The target was the energy transducer TonB from Algoriphagus.

Target sequence: MKRVLRTSFTFLLTLGMMIYGVNALAQESTVSATEAHTLEQMPEPPGGMKDWMFSHLAKNLRYPETARDKGIEGTVIVKFIVEKDGSISEAQILRGIGGGCDEEAIRVLQLSPKWKAGVKDGATVRTEMRLPIRFKLG

Starting nanobody, numbered sequentially along the chain: EVQLVESGGGLVQAGGSLRLFCAASGFTLSIYSMAWLRQAPGKRREWVALITTGGRTKYADSVKDRFTISRDNAKNTVSLQMNSLKPEDTAIYFCARGIPGVYSLWGQGTQVTVSS

Modelled complex:
Amino acid sequence: MKRVLRTSFTFLLTLGMMIYGVNALAQESTVSATEAHTLEQMPEPPGGMKDWMFSHLAKNLRYPETARDKGIEGTVIVKFIVEKDGSISEAQILRGIGGGCDEEAIRVLQLSPKWKAGVKDGATVRTEMRLPIRFKLG
Amino acid sequence: EVQLVESGGGLVQAGGSLRLFCAASGFTLSIYSMAWLRQAPGKRREWVALITTGGRTKYADSVKDRFTISRDNAKNTVSLQMNSLKPEDTAIYFCARGIPGVYSLWGQGTQVTVSS
């Protein structure tokens, strides 16, 4: 987000500083997926991402009956937030394939135990994640 | 059929209020972010408001504090309460599924006309 800088500082003693009055500066910030390279530690599910992708999904992912009957396959892209306490919030679909797979991807993600939170500058931070969840028949 | 259908548009005097509704069918609304956009005559379509799956909202500066987006996941609907309307709010208003830059479904639009 671009900042608008005002040059008339003295008028803004009233404007102040603005601009912000803002004890609201304490609002939470979220490290976006595109900024993930700035993290000292990426969020991780228990046991690590590889184990989560192979074990958690294999154990819990159900192929929806409609999708199976119609031969629907593909990858659902889910976006979500790993909170500072490791909980998952704001899960949503970025790219769906239909047939109930999109709802199933959300359900399985929400079954996850808490994750390790991301770390930036020595502190846990809210971190945006994007995950592919593959549905394949056979 | 997967679709979004807007309603609630009409003619209103400046300073008035209007509430738009967007009905979703064929998909589960609760797993998508939803947005309202608008297109005034001769202008490009512009983003107006966004509501996330978690209920967080964001607004274009031009409508902030006058418009309120909300969702009712049980009814599979999104609404836009528009207060203190101005002639420059005259536009076709569209409901869209997704987030800015990644919209996957659009409604047909509903006309809002604000007269002086």
């Amino acid at each position: 987000m671009k900042r608008v800088l005002r040059t008339s500082f003295t008028f803004l003693l009233t404007l102040g500083m603005m601009i912000y009055g803002v004890n609201a500066l304490a609002q939470e910030s979220t490290v976006s997926a595109t900024e993930a390279h700035t993290l000292e530690q990426m969020p991780e599910p228990p046991g690590g991402m590889k184990d989560w992708m192979f074990s958690h999904l294999a154990k819990n992912l159900r192929y929806p009956e409609t999708a199976r009957d119609k031969g629907i396959e593909g990858t659902v892209i889910v976006k979500f937030i790993v909170e500072k306490d490791g909980s998952i919030s704001e899960a949503q679909i970025l790219r769906g394939i239909g047939g109930g797979c999109d709802e199933e991807a959300i359900r399985v993600l929400q079954l996850s135990p808490k994750w390790k939170a991301g770390v930036k500058d020595g502190a846990t931070v809210r971190t945006e994640m994007r995950l592919p969840i593959r549905f394949k028949l056979g | 059929e997967v679709q979004l259908v807007e309603s609630g548009g009409g003619l209103v005097q400046a300073g008035g209020s209007l509430r738009l509704f967007c009905a979703a069918s064929g998909f589960t609304l609760s797993i998508y972010s939803m947005a309202w956009l608008r297109q005034a005559p001769g202008k490009r379509r512009e983003w107006v408001a966004l509501i996330t799956t978690g209920g967080r909202t964001k607004y274009a500066d031009s409508v902030k504090d006058r418009f309120t987006i909300s969702r009712d996941n049980a009814k599979n609907t999104v609404s836009l309460q528009m207060n203190s309307l101005k002639p420059e709010d005259t536009a076709i208003y569209f409901c869209a599924r997704g987030i800015p830059g990644v919209y996957s479904l659009w409604g047909q639009g509903t006309q809002v006309t604000v007269s002086s």

Nothing was measured in the lab; every structure and outcome here is a computational prediction.

## Trial 1: Position 31

The first mutation was isoleucine 31 to phenylalanine, in the binder's CDR1. The starting design could not be placed reliably on the target, so Ile31 had no assignable contacts. On predicted binding, the advantage went to the starting design, which remained the working design. The variant had no reliable placement either, leaving the loss unexplained.

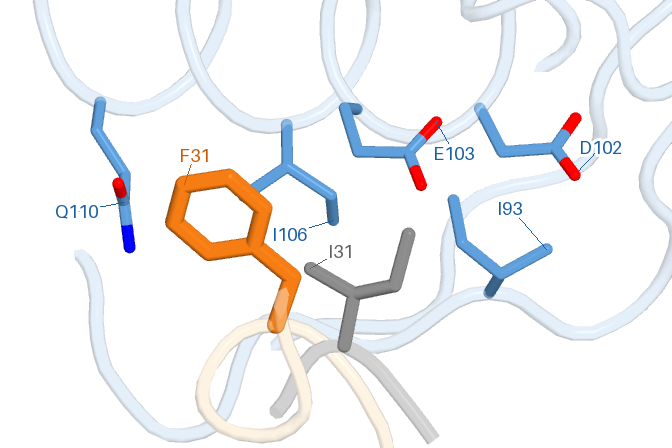
Isoleucine 31 (gray) to phenylalanine (orange), with target Ile93, Asp102, Glu103, Ile106 and Gln110 in blue. These views use one predicted model apiece and draw its polar contacts as dashes; a bond that most other predictions lack is treated as absent in the text.

## Trial 2: Positions 33 and 102

Serine 33 to histidine in CDR1 was paired with valine 102 to isoleucine in CDR3, neither old residue having defined contacts. The pair strengthened predicted binding and was kept.

The binder now had a credible pose. His33 lay against target Glu90 and Gln92, its backbone hydrogen bonding to Gln92, while Ile102 grazed target Arg130. His33 was more involved, but neither mutation could be credited alone.

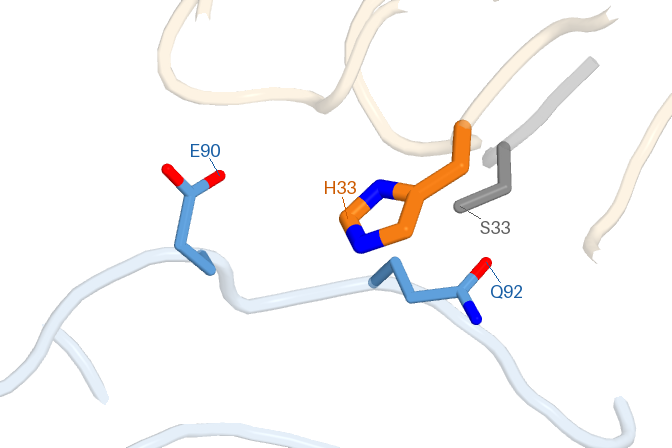
Serine 33 to histidine, with target Glu90 and Gln92.

## Trial 3: Position 33

This trial examined histidine 33 to tyrosine, at the binder's contact with target Glu90 and Gln92. Modelled binding was enhanced, and Tyr33 entered the working design. It preserved histidine's contacts and added a hydrogen bond to the Glu90 backbone, a plausible source of the gain.

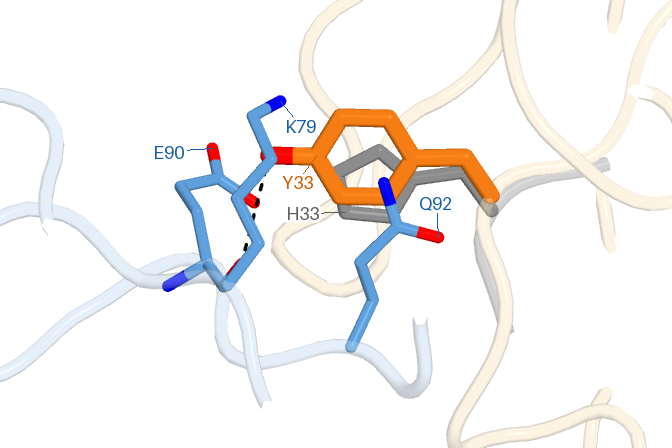
Histidine 33 to tyrosine, with target Lys79, Glu90 and Gln92.

## Trial 4: Positions 32, 55 and 56

Tyrosine 32 to aspartate in CDR1 came with glycine 55 to serine and arginine 56 to serine in CDR2. Tyr32 had rested on target Ile93, Gly55 had brushed target Glu90, and Arg56 had sat near the similarly charged target Arg126.

The variant was predicted to bind far less strongly than the working design and was dropped. It had no dependable pose. Putting a charge against hydrophobic Ile93 may have been costly, though the mutations were not separated.

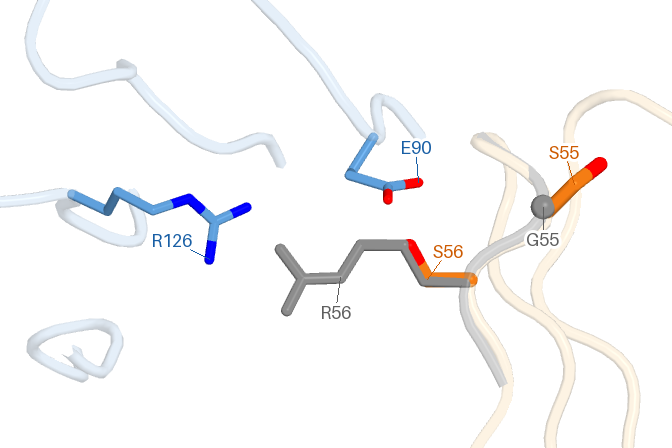
Arginine 56 to serine and glycine 55 to serine, overlaid on the earlier pose, with target Glu90 and Arg126.

## Trial 5: Position 33

Tyrosine 33 to threonine removed the binder ring that lay against target Glu90 and Gln92. It appeared highly detrimental to predicted binding, so Tyr33 stayed. No convincing pose remained. Threonine, like the original serine, was probably too short to cover the surface that either ring reached.

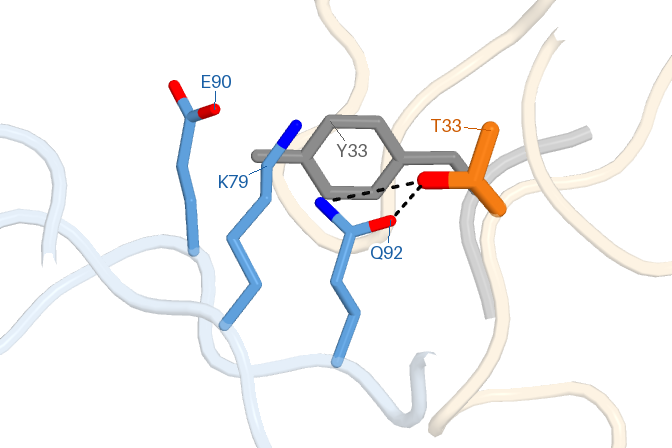
Tyrosine 33 to threonine, with target Lys79, Glu90 and Gln92.

## Trial 6: Position 99

Isoleucine 99 to aspartate changed a CDR3 residue that only skimmed target Lys79 and Gln92. The prediction read as a gain in affinity, and the mutation was carried forward.

Asp99 formed a salt bridge with Lys79, hydrogen bonded to Gln92 and rested on target Leu94. A carboxylate likely suited the lysine and glutamine better than a loosely placed hydrocarbon.

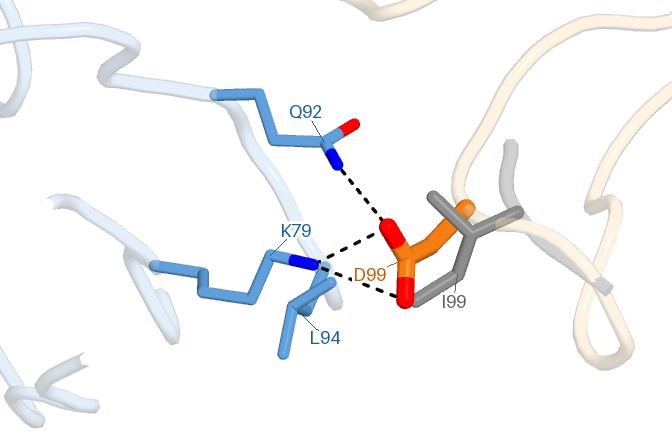
Isoleucine 99 to aspartate, with target Lys79, Gln92 and Leu94.

## Trial 7: Position 54

Glycine 54 to asparagine added a side chain where the CDR2 backbone hydrogen bonded to target Glu90. The working design held a large advantage in computed binding and was retained. The variant could not be placed with confidence, suggesting that this loop needed glycine's small size or backbone freedom.

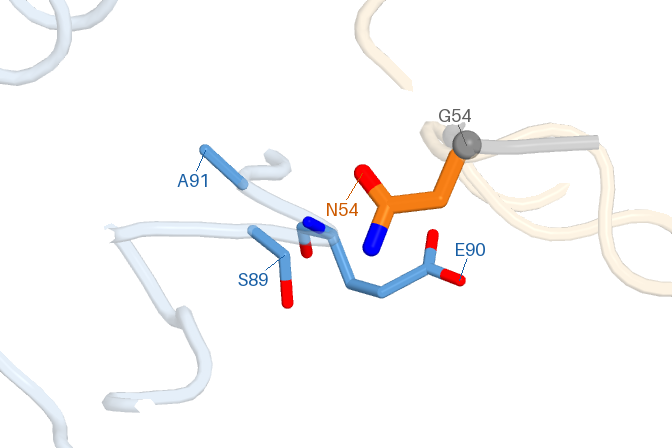
Glycine 54 to asparagine, overlaid on the earlier pose, with target Ser89, Glu90 and Ala91.

## Trial 8: Position 33

Tyrosine 33 to histidine revisited the binder's contact with target Glu90 and Gln92, now with Asp99 present. It left predicted binding about as it was, and Tyr33 stayed.

Histidine kept the packing and the backbone bond to Gln92. The hydrogen bond to Glu90 disappeared, as did a salt bridge that binder Arg56 was then making with target Glu28. Neither seemed essential in this background, although the contacts did not explain why tyrosine's earlier edge had faded.

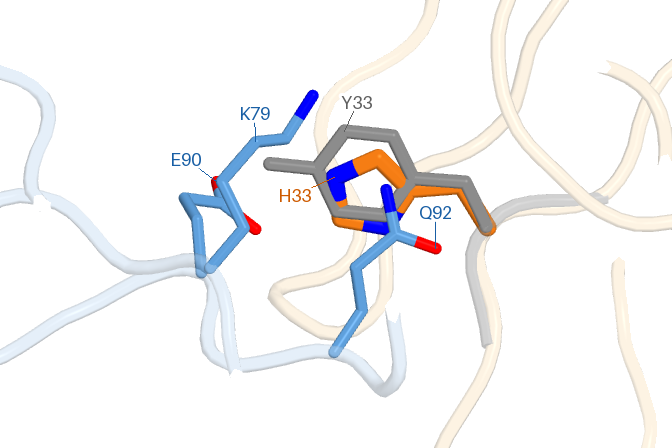
Tyrosine 33 to histidine, with target Lys79, Glu90 and Gln92.

## Trial 9: Position 53

Next came threonine 53 to asparagine in CDR2. Thr53 had nestled against target Ala91 and Gln92 and hydrogen bonded to the Ala91 backbone. Modelled binding was greatly diminished, and the mutation was discarded.

The variant had no settled pose. Polarity alone was apparently insufficient; threonine's branched shape may have let it pack and bond at once.

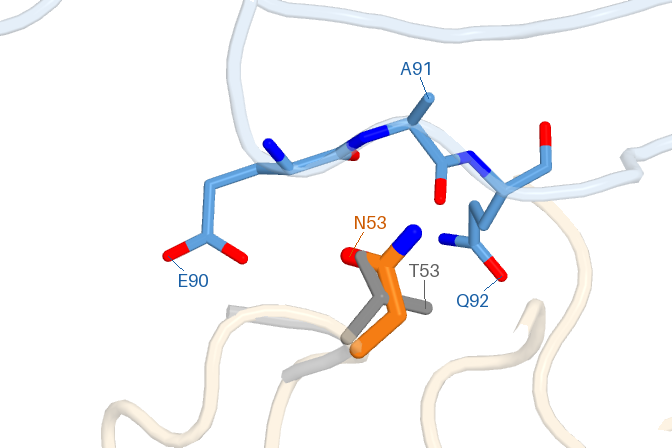
Threonine 53 to asparagine, overlaid on the earlier pose, with target Glu90, Ala91 and Gln92.

## Trial 10: Position 98

Glycine 98 to arginine altered a CDR3 residue in light contact with target Gln92. In the prediction, the variant bound far less strongly than the working design, so Gly98 stayed. With no reliable pose, the cause was uncertain: arginine may have crowded the interface, distorted the loop or been repelled by target Lys79.

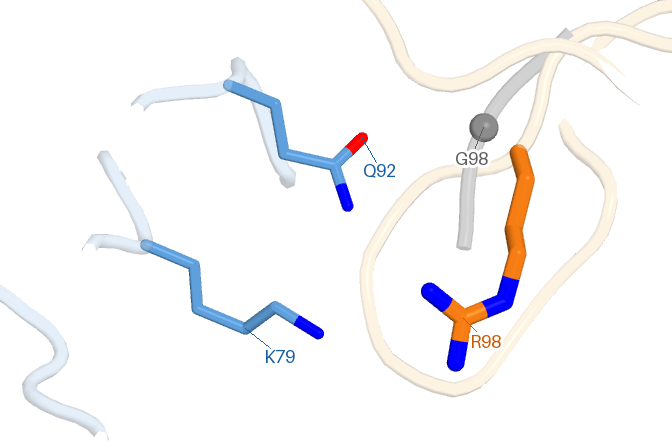
Glycine 98 to arginine, overlaid on the earlier pose, with target Lys79 and Gln92.

## Trial 11: Positions 53 and 54

Threonine 53 to tyrosine and glycine 54 to aspartate replaced the CDR2 residues that hydrogen bonded to target Ala91 and Glu90, respectively. Together they appeared severely detrimental to computed binding and were not kept.

The binder again lost its defined placement. As with the single mutations here, larger side chains probably fitted poorly, and aspartate may also have repelled Glu90.

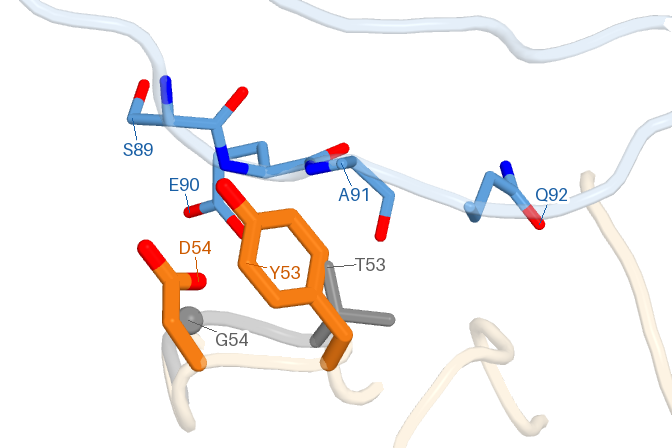
Threonine 53 to tyrosine and glycine 54 to aspartate, overlaid on the earlier pose, with target Ser89 through Gln92.

## Trial 12: Position 101

Glycine 101 to glutamate changed a CDR3 position with no consistent target contact. The result was an expected gain in affinity, and Glu101 joined the working design.

It formed salt bridges with target Lys79 and Arg130. These presumably outweighed both its proximity to the negative target Glu128 and the loss of the bridge between binder Arg56 and target Glu28.

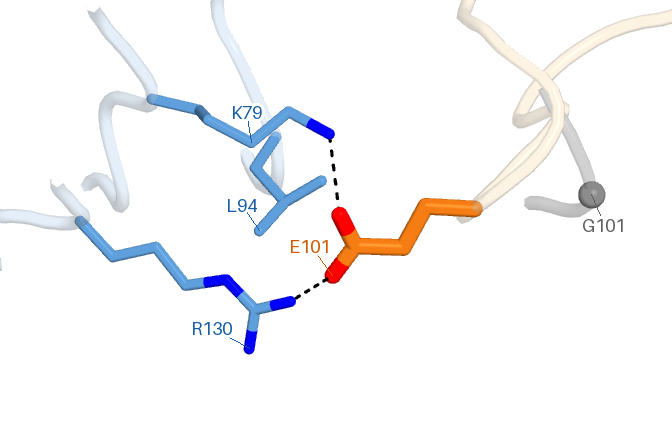
Glycine 101 to glutamate, with target Lys79, Leu94 and Arg130.

## Trial 13: Position 28

Threonine 28 to lysine replaced a CDR1 residue that touched and hydrogen bonded to target Glu103. Predicted binding heavily favored the working design, which kept Thr28.

Lys28 still touched Glu103, but it lost the hydrogen bond and made no salt bridge. A well-placed short hydroxyl seemed to be worth more here than an opposite charge on a long, flexible chain.

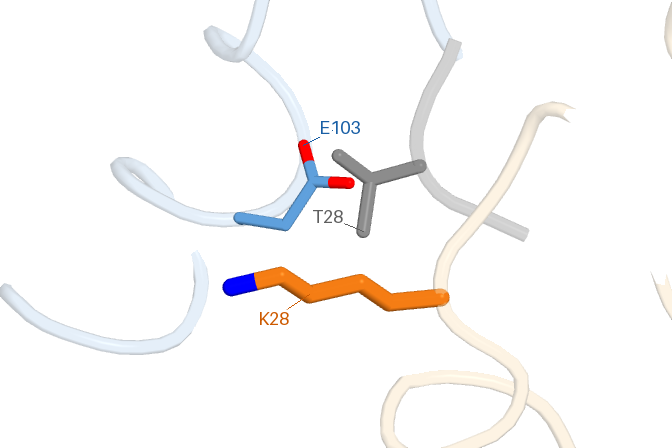
Threonine 28 to lysine, with target Glu103.

## Trial 14: Positions 32, 33 and 55

This trial combined tyrosine 32 to phenylalanine, tyrosine 33 to histidine and glycine 55 to serine in the binder. Tyr32 had contacted target Ile93, Tyr33 had engaged target Glu90 and Gln92, and Gly55 had just reached Glu90. The combination strengthened predicted binding, and all three were adopted.

Phe32 stayed on Ile93, His33 kept tyrosine's contacts except the hydrogen bond to Glu90, and Ser55 made no lasting contact. No new interaction explained the gain, though a less polar ring might have suited Ile93. Ser55's presence here suggested that the other mutations in trial 4 had driven that loss.

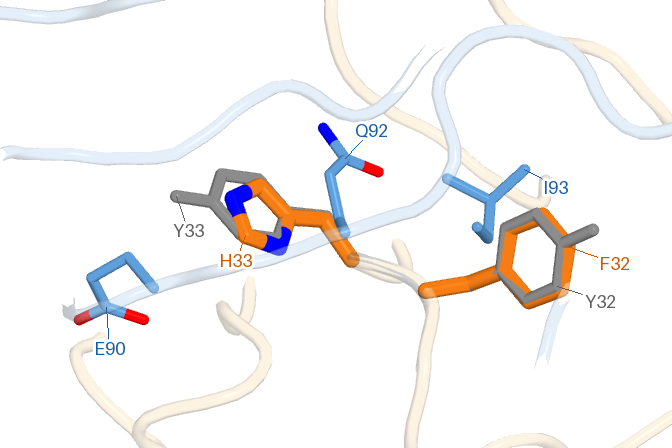
Tyrosine 33 to histidine and tyrosine 32 to phenylalanine, with the old binder overlaid on the new pose beside target Glu90, Gln92 and Ile93.

## Trial 15: Positions 33, 53 and 98

Histidine 33 to tyrosine, threonine 53 to arginine and glycine 98 to phenylalanine were examined together. All three binder residues had touched target Gln92, with His33 also on Glu90 and Thr53 bonded to Ala91. Computed binding fell sharply, and the set was rejected.

No trustworthy pose emerged. Since Tyr33 had been acceptable before, added bulk at 53 or 98 was the likelier cause.

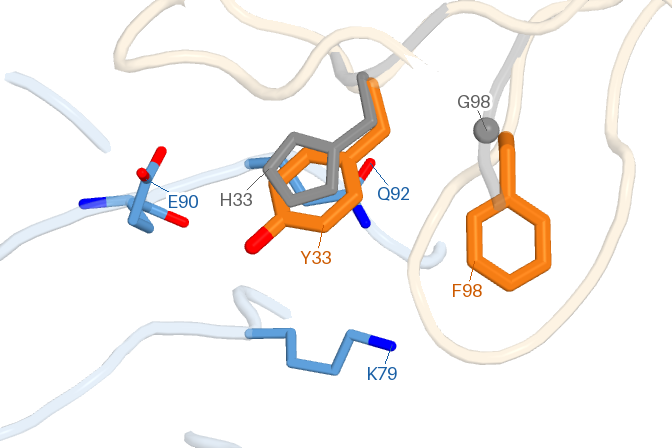
Glycine 98 to phenylalanine and histidine 33 to tyrosine, overlaid on the earlier pose, with target Lys79, Glu90 and Gln92.

## Trial 16: Positions 31 and 102

Isoleucine 31 to leucine was paired with isoleucine 102 to methionine. Binder Ile31 had sat against target Ile93, Asp102, Glu103 and Ile106, sharing a backbone-to-backbone hydrogen bond with Ile93, while binder Ile102 had rested on target Leu94.

The variant was predicted to bind less strongly than the working design and was set aside. Both new residues kept the same partners, so the contacts did not explain the loss. Isoleucine's shape may have fitted better at either site.

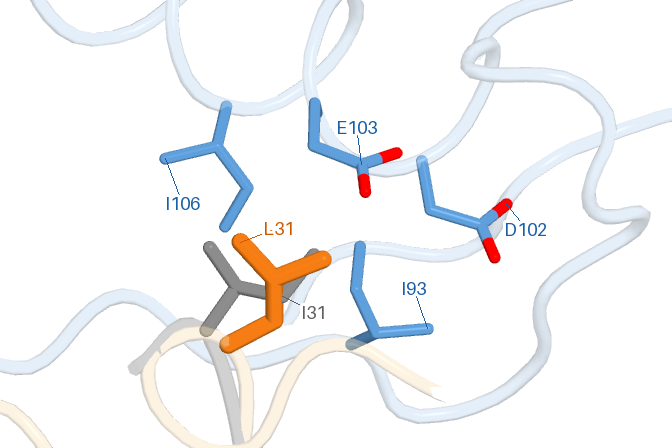
Isoleucine 31 to leucine, with target Ile93, Asp102, Glu103 and Ile106.

## The final design and the target's preferences

The best design came from trial 14, with a confidently modelled interface and far better predicted binding than the start. Its new residues were Phe32, His33, Ser55, Asp99, Glu101 and Ile102.

Final sequence: EVQLVESGGGLVQAGGSLRLFCAASGFTLSIFHMAWLRQAPGKRREWVALITTGSRTKYADSVKDRFTISRDNAKNTVSLQMNSLKPEDTAIYFCARGDPEIYSLWGQGTQVTVSS

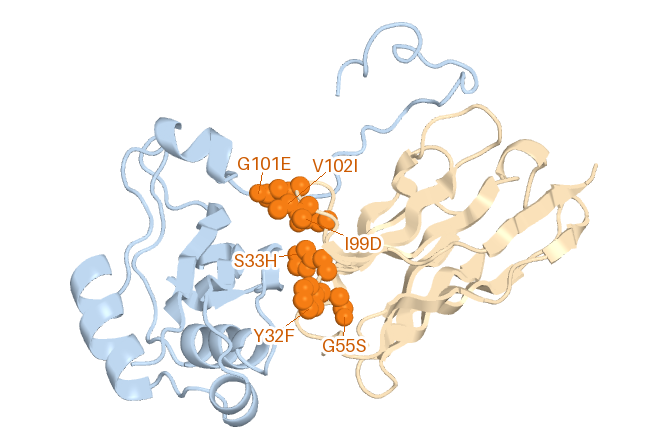
The final complex, with the target pale blue, the binder pale orange and side chains that differ from the start as orange spheres.

The predictions favored a binder with all three CDRs gathered around target Glu90 to Leu94. In CDR1, that meant threonine at 28 bonding to target Glu103, isoleucine at 31 and an aromatic ring at 32 against target Ile93, and histidine or tyrosine at 33 over Glu90 and Gln92. In CDR2, they favored compact Thr53 and Gly54, beside Thr52, which hydrogen bonded to Glu90 but was never varied. In CDR3, they favored acidic side chains, Asp99 for target Lys79 and Glu101 for both Lys79 and Arg130, with Gly98 left small and hydrophobic Ile102 on Leu94.

They disfavored larger binder residues at 53, 54 and 98, a short side chain at 33 and lysine at 28. On weaker evidence, they also argued against aspartate at 32 and against replacing Ile31 with another hydrophobic residue.